Mutating a minibinder against an archaeal exosome protein

The starting design was a 67-residue minibinder that lay with its third helix across the strands of an exosome protein from Candidatus Woesearchaeota archaeon, while its second helix met a neighbouring loop rich in charged residues. Every structure and binding effect described here was computed, and none was measured.

Target sequence: MKLAHAILITVFAKEEESLAAVKEGLVALLAFDNPENENIMIEQRIATGFNERRISIFSTKLSKERHTFQFIRRLIGLISKKDMARIRKELESRVDEECNFFLRFEKGPWNEGRKLVLTDSGECYHIRMSVAAFPAKREVALAVLRELL

Starting binder sequence: MTEQDKEIIEKIKIKLLQLKATPTDKTVQKIFKRVKRNGGNDPYDEDLILLFVVDYKLSNGEKIELQ

On the binder's third helix, Leu50, Leu51 and Val54 gathered around target Phe12, flanked by salt bridges from Asp47 to target Lys14 and from Asp55 to target Arg128. On its second helix, Arg34 and Arg37 paired with the target's acidic Asp96, Glu97 and Glu98. This design was the initial running best, and each variant was built on the running best of the moment.

The first variant, p.Leu48Val, shortened a third-helix leucine that rested against target Arg104. When introduced into this binder, it had essentially no effect on predicted binding. The valine only grazed target Arg104 and the loop from Asp120 to Gly122, and elsewhere one hydrogen bond to the target backbone was traded for another. The leucine's packing seemed to matter little, and the mutation was not kept.

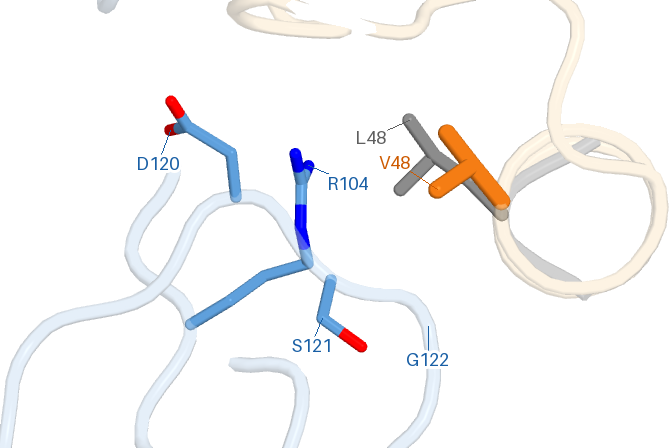
The p.Leu48Val site beside target Arg104, Asp120, Ser121 and Gly122, with the old side chain in gray, the new one in orange and target residues in blue. Dashes in these pictures mark polar contacts in a single prediction; the text counts only contacts that most of the models share.

The mutation p.Val54Leu enlarged a third-helix residue that touched target Phe12 and Ile57. The predicted outcome was a loss of affinity. Leucine reached the same two partners, which suggested that valine already filled the space and that a longer side chain fitted it less comfortably.

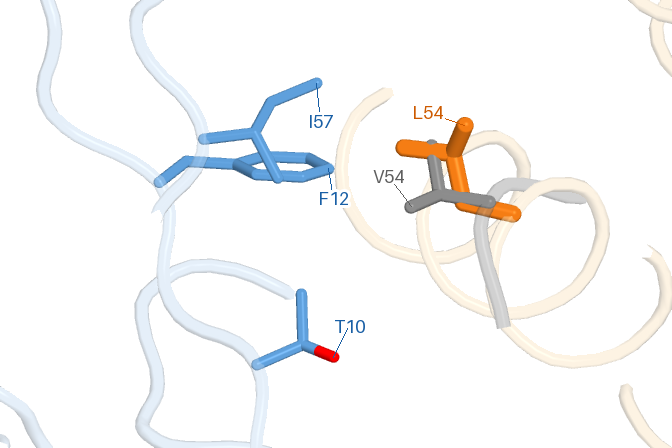
The p.Val54Leu site with target Thr10, Phe12 and Ile57.

Next came p.Arg34Pro/p.Gly40Asn/p.Leu51Phe/p.Glu65Gln. Binder Arg34 had formed salt bridges with target Asp96 and Glu98 and leaned on Phe102, while binder Leu51 had touched target Phe12, Gly122 and His126. The binder's loop residues Gly40 and Glu65 had hardly reached the target. The combination was likely a large setback. The binder shifted, Pro34, Asn40 and Gln65 held no lasting contacts, and Arg37 lost its salt bridge to target Glu97, although Phe51 spread over a wider patch. Proline removes the charge and tends to break helices, making it a plausible cause, but no mutation could be blamed individually.

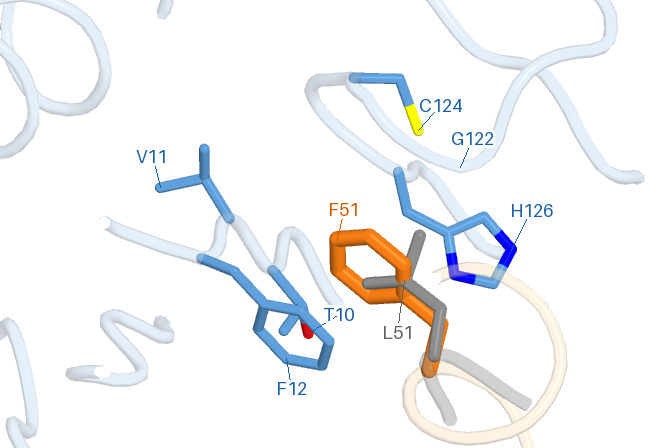
The p.Leu51Phe site with target Thr10, Val11, Phe12, Gly122, Cys124 and His126.

The mutation p.Leu50Lys placed a charge where a third-helix leucine had lain against target Phe12 and Phe50. In this binder, it severely impaired predicted binding. The variant could not be placed on the target with confidence, so its contacts were uncertain. The aromatic patch probably needed a nonpolar partner, since pulling a lysine's charge out of water is costly.

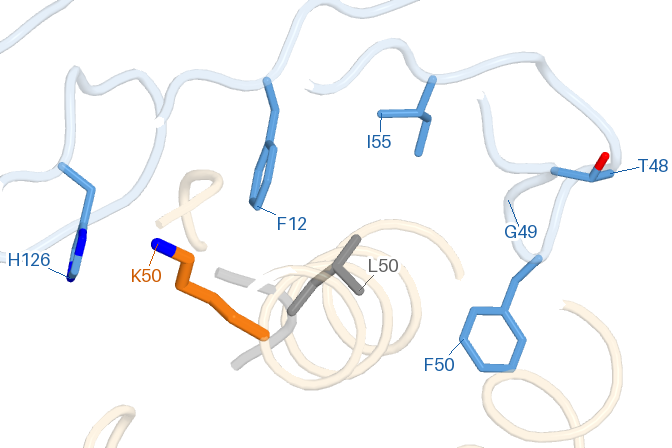
The p.Leu50Lys site with target residues including Phe12, Phe50 and Ile55.

The variant p.Asp47Ser/p.Leu50Gln/p.Glu65Leu/p.Gln67Tyr replaced the same leucine, the aspartate paired with target Lys14, and two tail residues that skimmed target Ile46. The prediction was a large loss of affinity. Again no reliable binding arrangement emerged. Removing the salt bridge or putting a polar amide against the aromatic patch could each have been responsible, and the tail mutations could not be excluded.

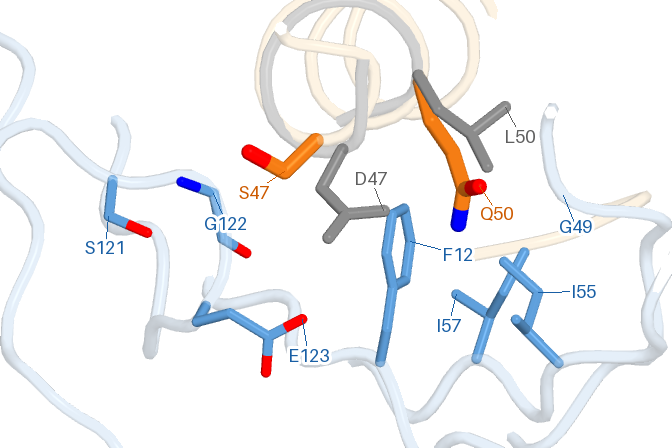
The p.Asp47Ser/p.Leu50Gln sites, with the variant laid onto the earlier design's pose, near target Phe12, Ile55, Gly122 and Glu123.

In the first helix, p.Lys15Trp exchanged a lysine that touched target Phe50 for a bulky aromatic residue. It was likely a setback. The tryptophan stayed against target Phe50 and hydrogen-bonded to the backbone of target Thr48, as did binder Gln18. These added contacts did not explain the result, but they showed that a busier interface need not be a better one.

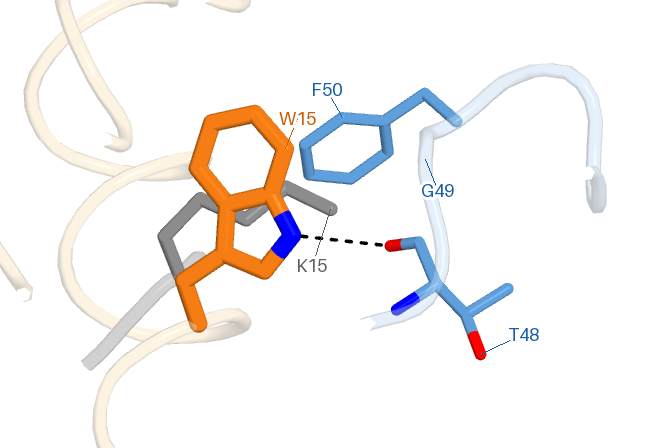
The p.Lys15Trp site with target Thr48, Gly49 and Phe50.

In the binder's tail, p.Ile64Tyr altered a residue that lay against target Arg45. Once introduced, it greatly weakened modelled binding. The tyrosine found no stable contact with the target. The isoleucine may have fastened the tail to the target's strand in a space that a large ring with a polar tip could not use.

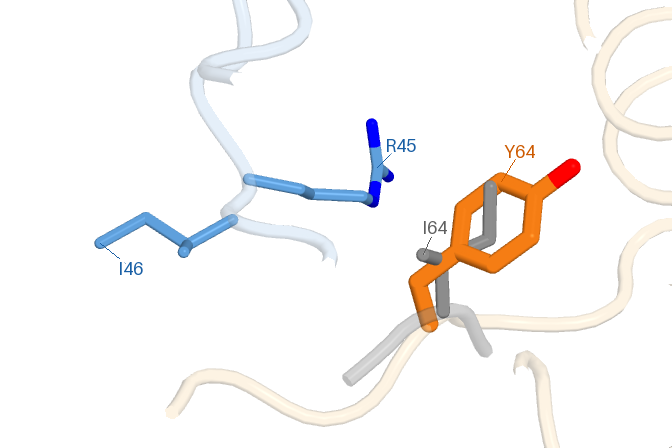
The p.Ile64Tyr site with target Arg45 and Ile46.

The mutation p.Leu51Ile moved the branch point of a side chain that sat among target Phe12, Gly122 and His126. The predicted outcome was a gain of affinity, and this variant replaced the starting design as the running best. Isoleucine kept target Phe12 and His126 and exchanged Gly122 for Thr10, while binder Asn38 gained packing against target Arg104. Because leucine and isoleucine are the same size, the benefit probably came from a shape better matched to the strand surface.

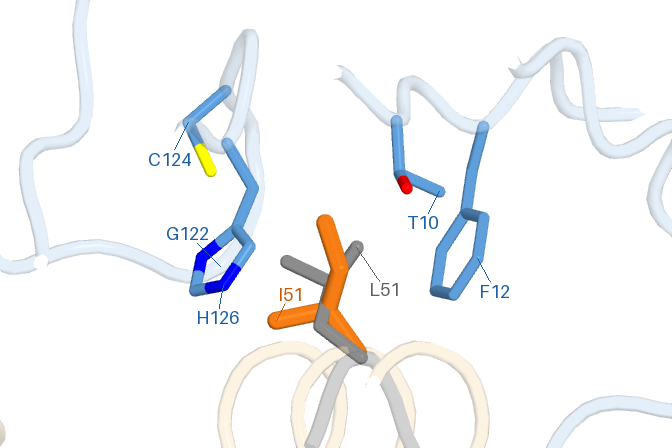
The p.Leu51Ile site with target Thr10, Phe12, Gly122, Cys124 and His126.

With Ile51 in place, p.Gln67Asn shortened the binder's last residue, which had brushed target Ile46 and Arg54. It was likely a wash and was not kept. The asparagine made only a glancing contact with target Thr48, consistent with a loosely held chain end.

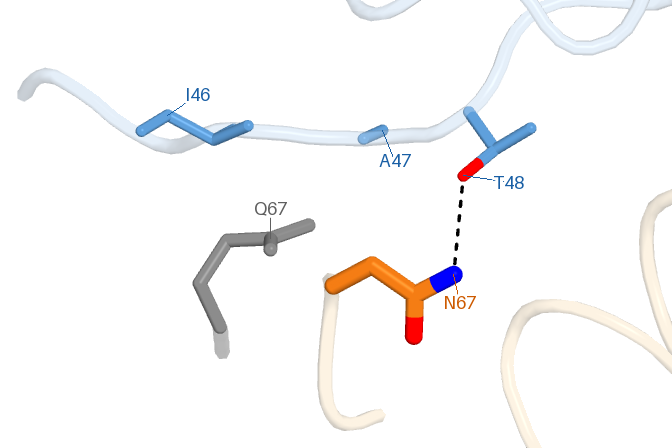
The p.Gln67Asn site, with the old binder laid onto the new pose, beside target Ile46, Ala47 and Thr48.

The mutation p.Leu50His replaced a leucine that, in the running best, nestled against target Phe12, Phe50 and Ile55. When introduced into this binder, it sharply impaired predicted binding. No dependable placement on the target was found. Histidine is aromatic but also polar, and alongside the lysine and glutamine variants it pointed to a need for a hydrophobic side chain here.

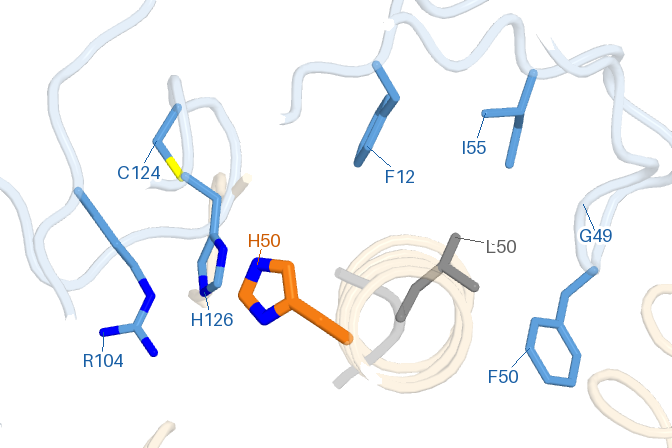
The p.Leu50His site with target residues including Phe12, Phe50, Ile55 and His126.

The mutation p.Asp47Arg reversed the charge of a residue that paired with target Lys14, touched Gly122 and sat near the like-charged Glu123. The computed outcome was a large loss of affinity. Arginine formed a salt bridge with target Glu123 and lay against Phe12, Lys14, Phe50 and Gly122, but binder Lys11 and Lys15 lost their hold on target Phe50. The new pairing apparently could not make up for the lost one and the disturbance to the first helix.

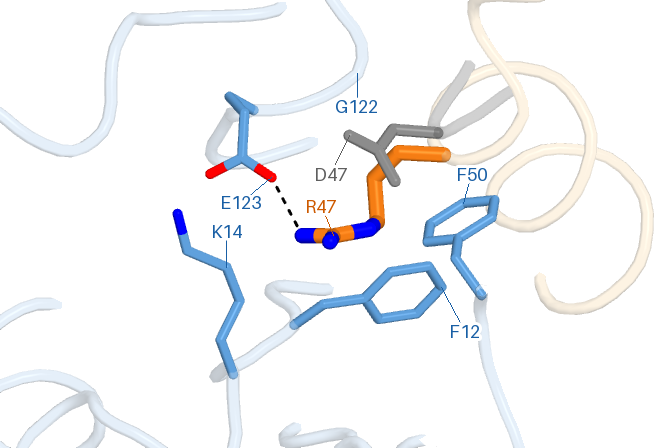
The p.Asp47Arg site with target Phe12, Lys14, Phe50, Gly122 and Glu123.

At the same position, p.Asp47Val swapped the partner of target Lys14 for a small nonpolar residue. It was likely a major setback. The binder adopted a different pose, with the valine against target Thr10 and His126. Together with the arginine variant, this suggested that the salt bridge to target Lys14 helped to position the third helix.

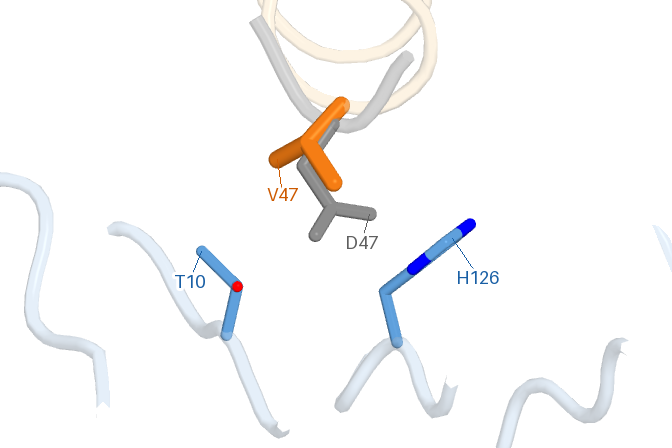
The p.Asp47Val site, with the old binder laid onto the new pose, beside target Thr10 and His126.

In the loop before the third helix, p.Asp45Gln changed a residue that hydrogen-bonded to the backbone of target Gly122. Its introduction impaired predicted binding. Glutamine made no persistent contact, and binder Asn38 lost its packing against target Phe102. A short carboxylate was probably better placed to meet that backbone than a longer, neutral amide.

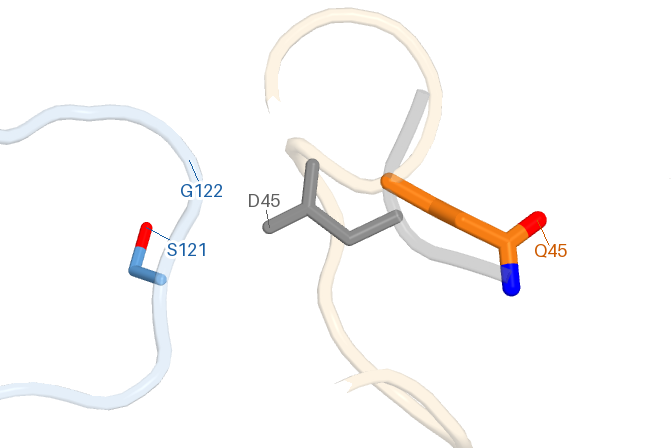
The p.Asp45Gln site with target Ser121 and Gly122.

The variant p.Lys15Ser/p.Asn38Val/p.Asp47Glu/p.Leu48Ile involved all three helices. Binder Lys15 had contacted target Thr48 and Phe50, Asn38 had lain against target Phe102 and Arg104, Asp47 had paired with target Lys14, and Leu48 had touched target Arg104 and Gly122. The predicted outcome was a loss of affinity. Val38 packed broadly along the target loop from Arg94 to Asp96, and Glu47 kept the salt bridge. However, Ser15 scarcely reached the target, Ile48 left target Arg104 for Ser121, and binder Asp45 lost its hydrogen bond to target Gly122. That last loss echoed the preceding variant and may have mattered, though its cause was not isolated.

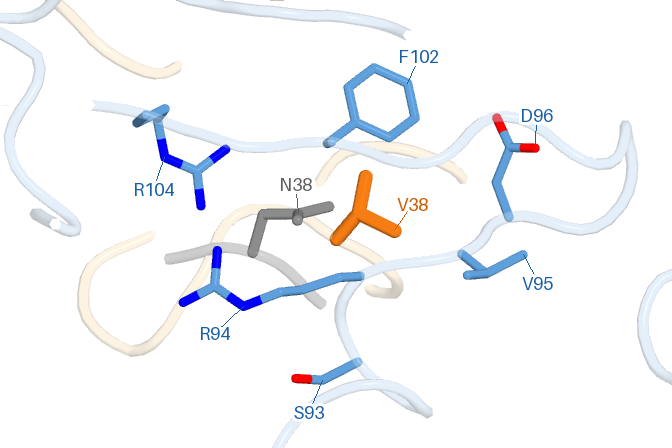
The p.Asn38Val site with target Ser93, Arg94, Val95, Asp96, Phe102 and Arg104.

On its own, p.Lys15Ser removed the lysine that lay against target Phe50 and hydrogen-bonded to the backbone of target Thr48. It was likely an improvement, and it joined p.Leu51Ile in the running best. Serine only brushed target Phe50, but binder Arg37 gained a backbone hydrogen bond with target Ser93, and binder Phe52 met target Arg104. A small residue here may have let the rest of the binder settle more favorably, which would also fit the poorer prediction for tryptophan.

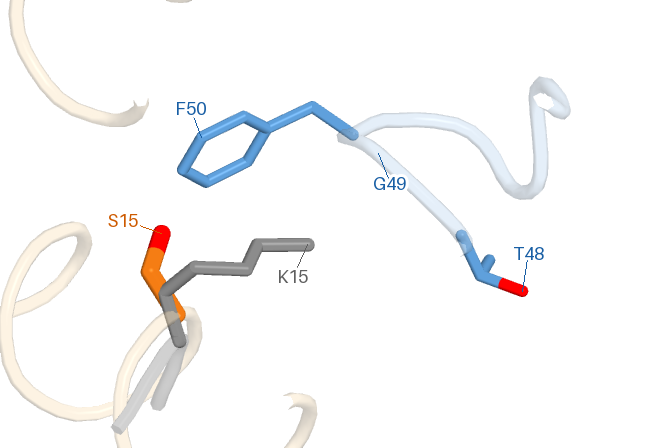
The p.Lys15Ser site with target Thr48, Gly49 and Phe50.

The next variant was p.Asn38Val/p.Tyr44Ala/p.Leu50Met/p.Ser59Gly. Binder Asn38 had touched target Phe102 and hydrogen-bonded to Arg104, and binder Leu50 had rested on target Phe12 and Ile55. The binder's Tyr44 had no regular partner, and its Ser59 only grazed target Leu8 and Arg128. Introduced together, the mutations improved predicted binding, and all were carried into the running best. Val38 kept target Phe102 and the backbone hydrogen bond to Arg104 while covering the target loop from Ser93 to Asp96. Met50 reached target Phe50 as well as Phe12 and Ile55, and binder Ile14 and Gln18 gained contacts with target Phe50 and Thr48, respectively. Ala44 and Gly59 added no contacts, and those gained in the preceding variant were lost. Broader nonpolar packing by valine and methionine was a plausible explanation, although neither was tested alone.

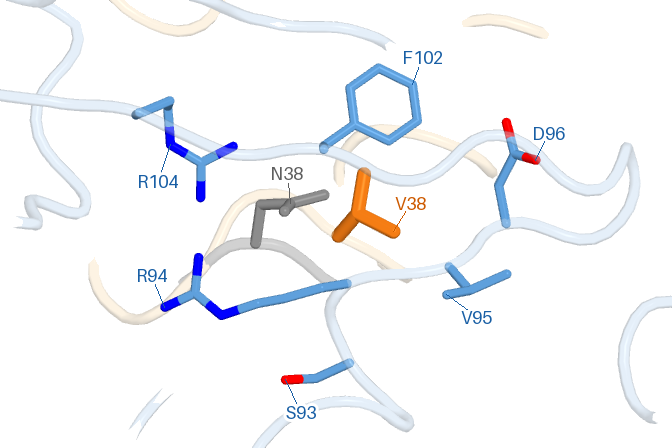
The p.Asn38Val site beside the target loop from Ser93 to Asp96 and target Phe102 and Arg104.

On this background, p.Gln67Asn shortened a terminal glutamine that now lay against target Ile46 and Ala47. The predicted outcome was no appreciable change in affinity, and the glutamine stayed. Asparagine kept only a light touch on target Ile46, so the packing at the chain end seemed to contribute little.

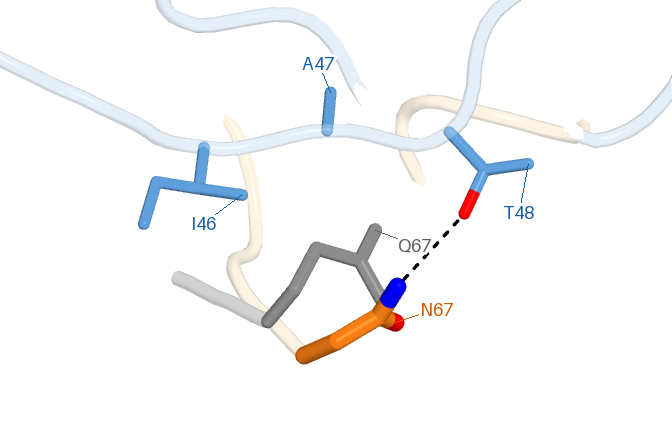
The p.Gln67Asn site with target Ile46, Ala47 and Thr48.

The best design overall carried p.Lys15Ser/p.Asn38Val/p.Tyr44Ala/p.Leu50Met/p.Leu51Ile/p.Ser59Gly. It was predicted to bind far better than the starting design, with a confidently modelled interface.

Final binder sequence: MTEQDKEIIEKIKISLLQLKATPTDKTVQKIFKRVKRVGGNDPADEDLIMIFVVDYKLGNGEKIELQ

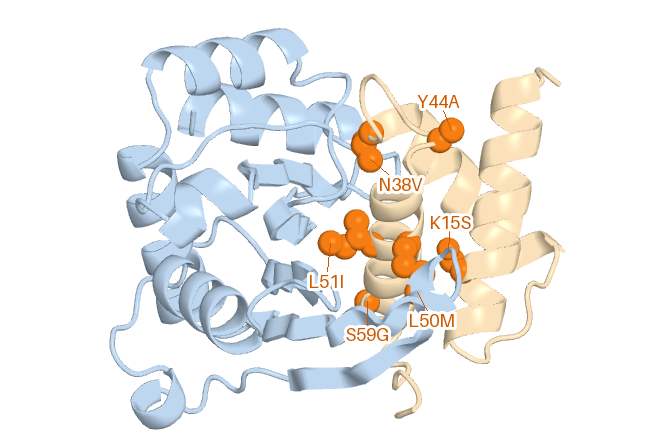
The final complex, with the target in pale blue, the binder in pale orange and the side chains that differ from the start as orange spheres.

The predictions favored a closely fitted nonpolar cluster around target Phe12, made of methionine or leucine at binder position 50, isoleucine at 51 and valine at 54. Around it, they favored aspartate at binder position 47 to pair with target Lys14, aspartate at 45 to reach the loop at target Gly122, isoleucine at 64 against target Arg45, and a small residue at binder position 15. Valine at binder position 38 covered the target's charged loop, though it appeared only in combinations, one better and one worse. Binder Arg34, Arg37 and Asp55 retained their salt bridges in the final design, but none was tested alone. Binder positions 48 and 67 tolerated a shorter side chain.

The predictions disfavored polar or charged residues at binder position 50, removal of the acid at 45 or 47, and the bulkier residues tried at 15, 54 and 64. Proline in the second helix remained suspect. Extra contacts alone were a poor guide, and the favored designs refined their nonpolar packing while keeping the flanking charge pairs intact.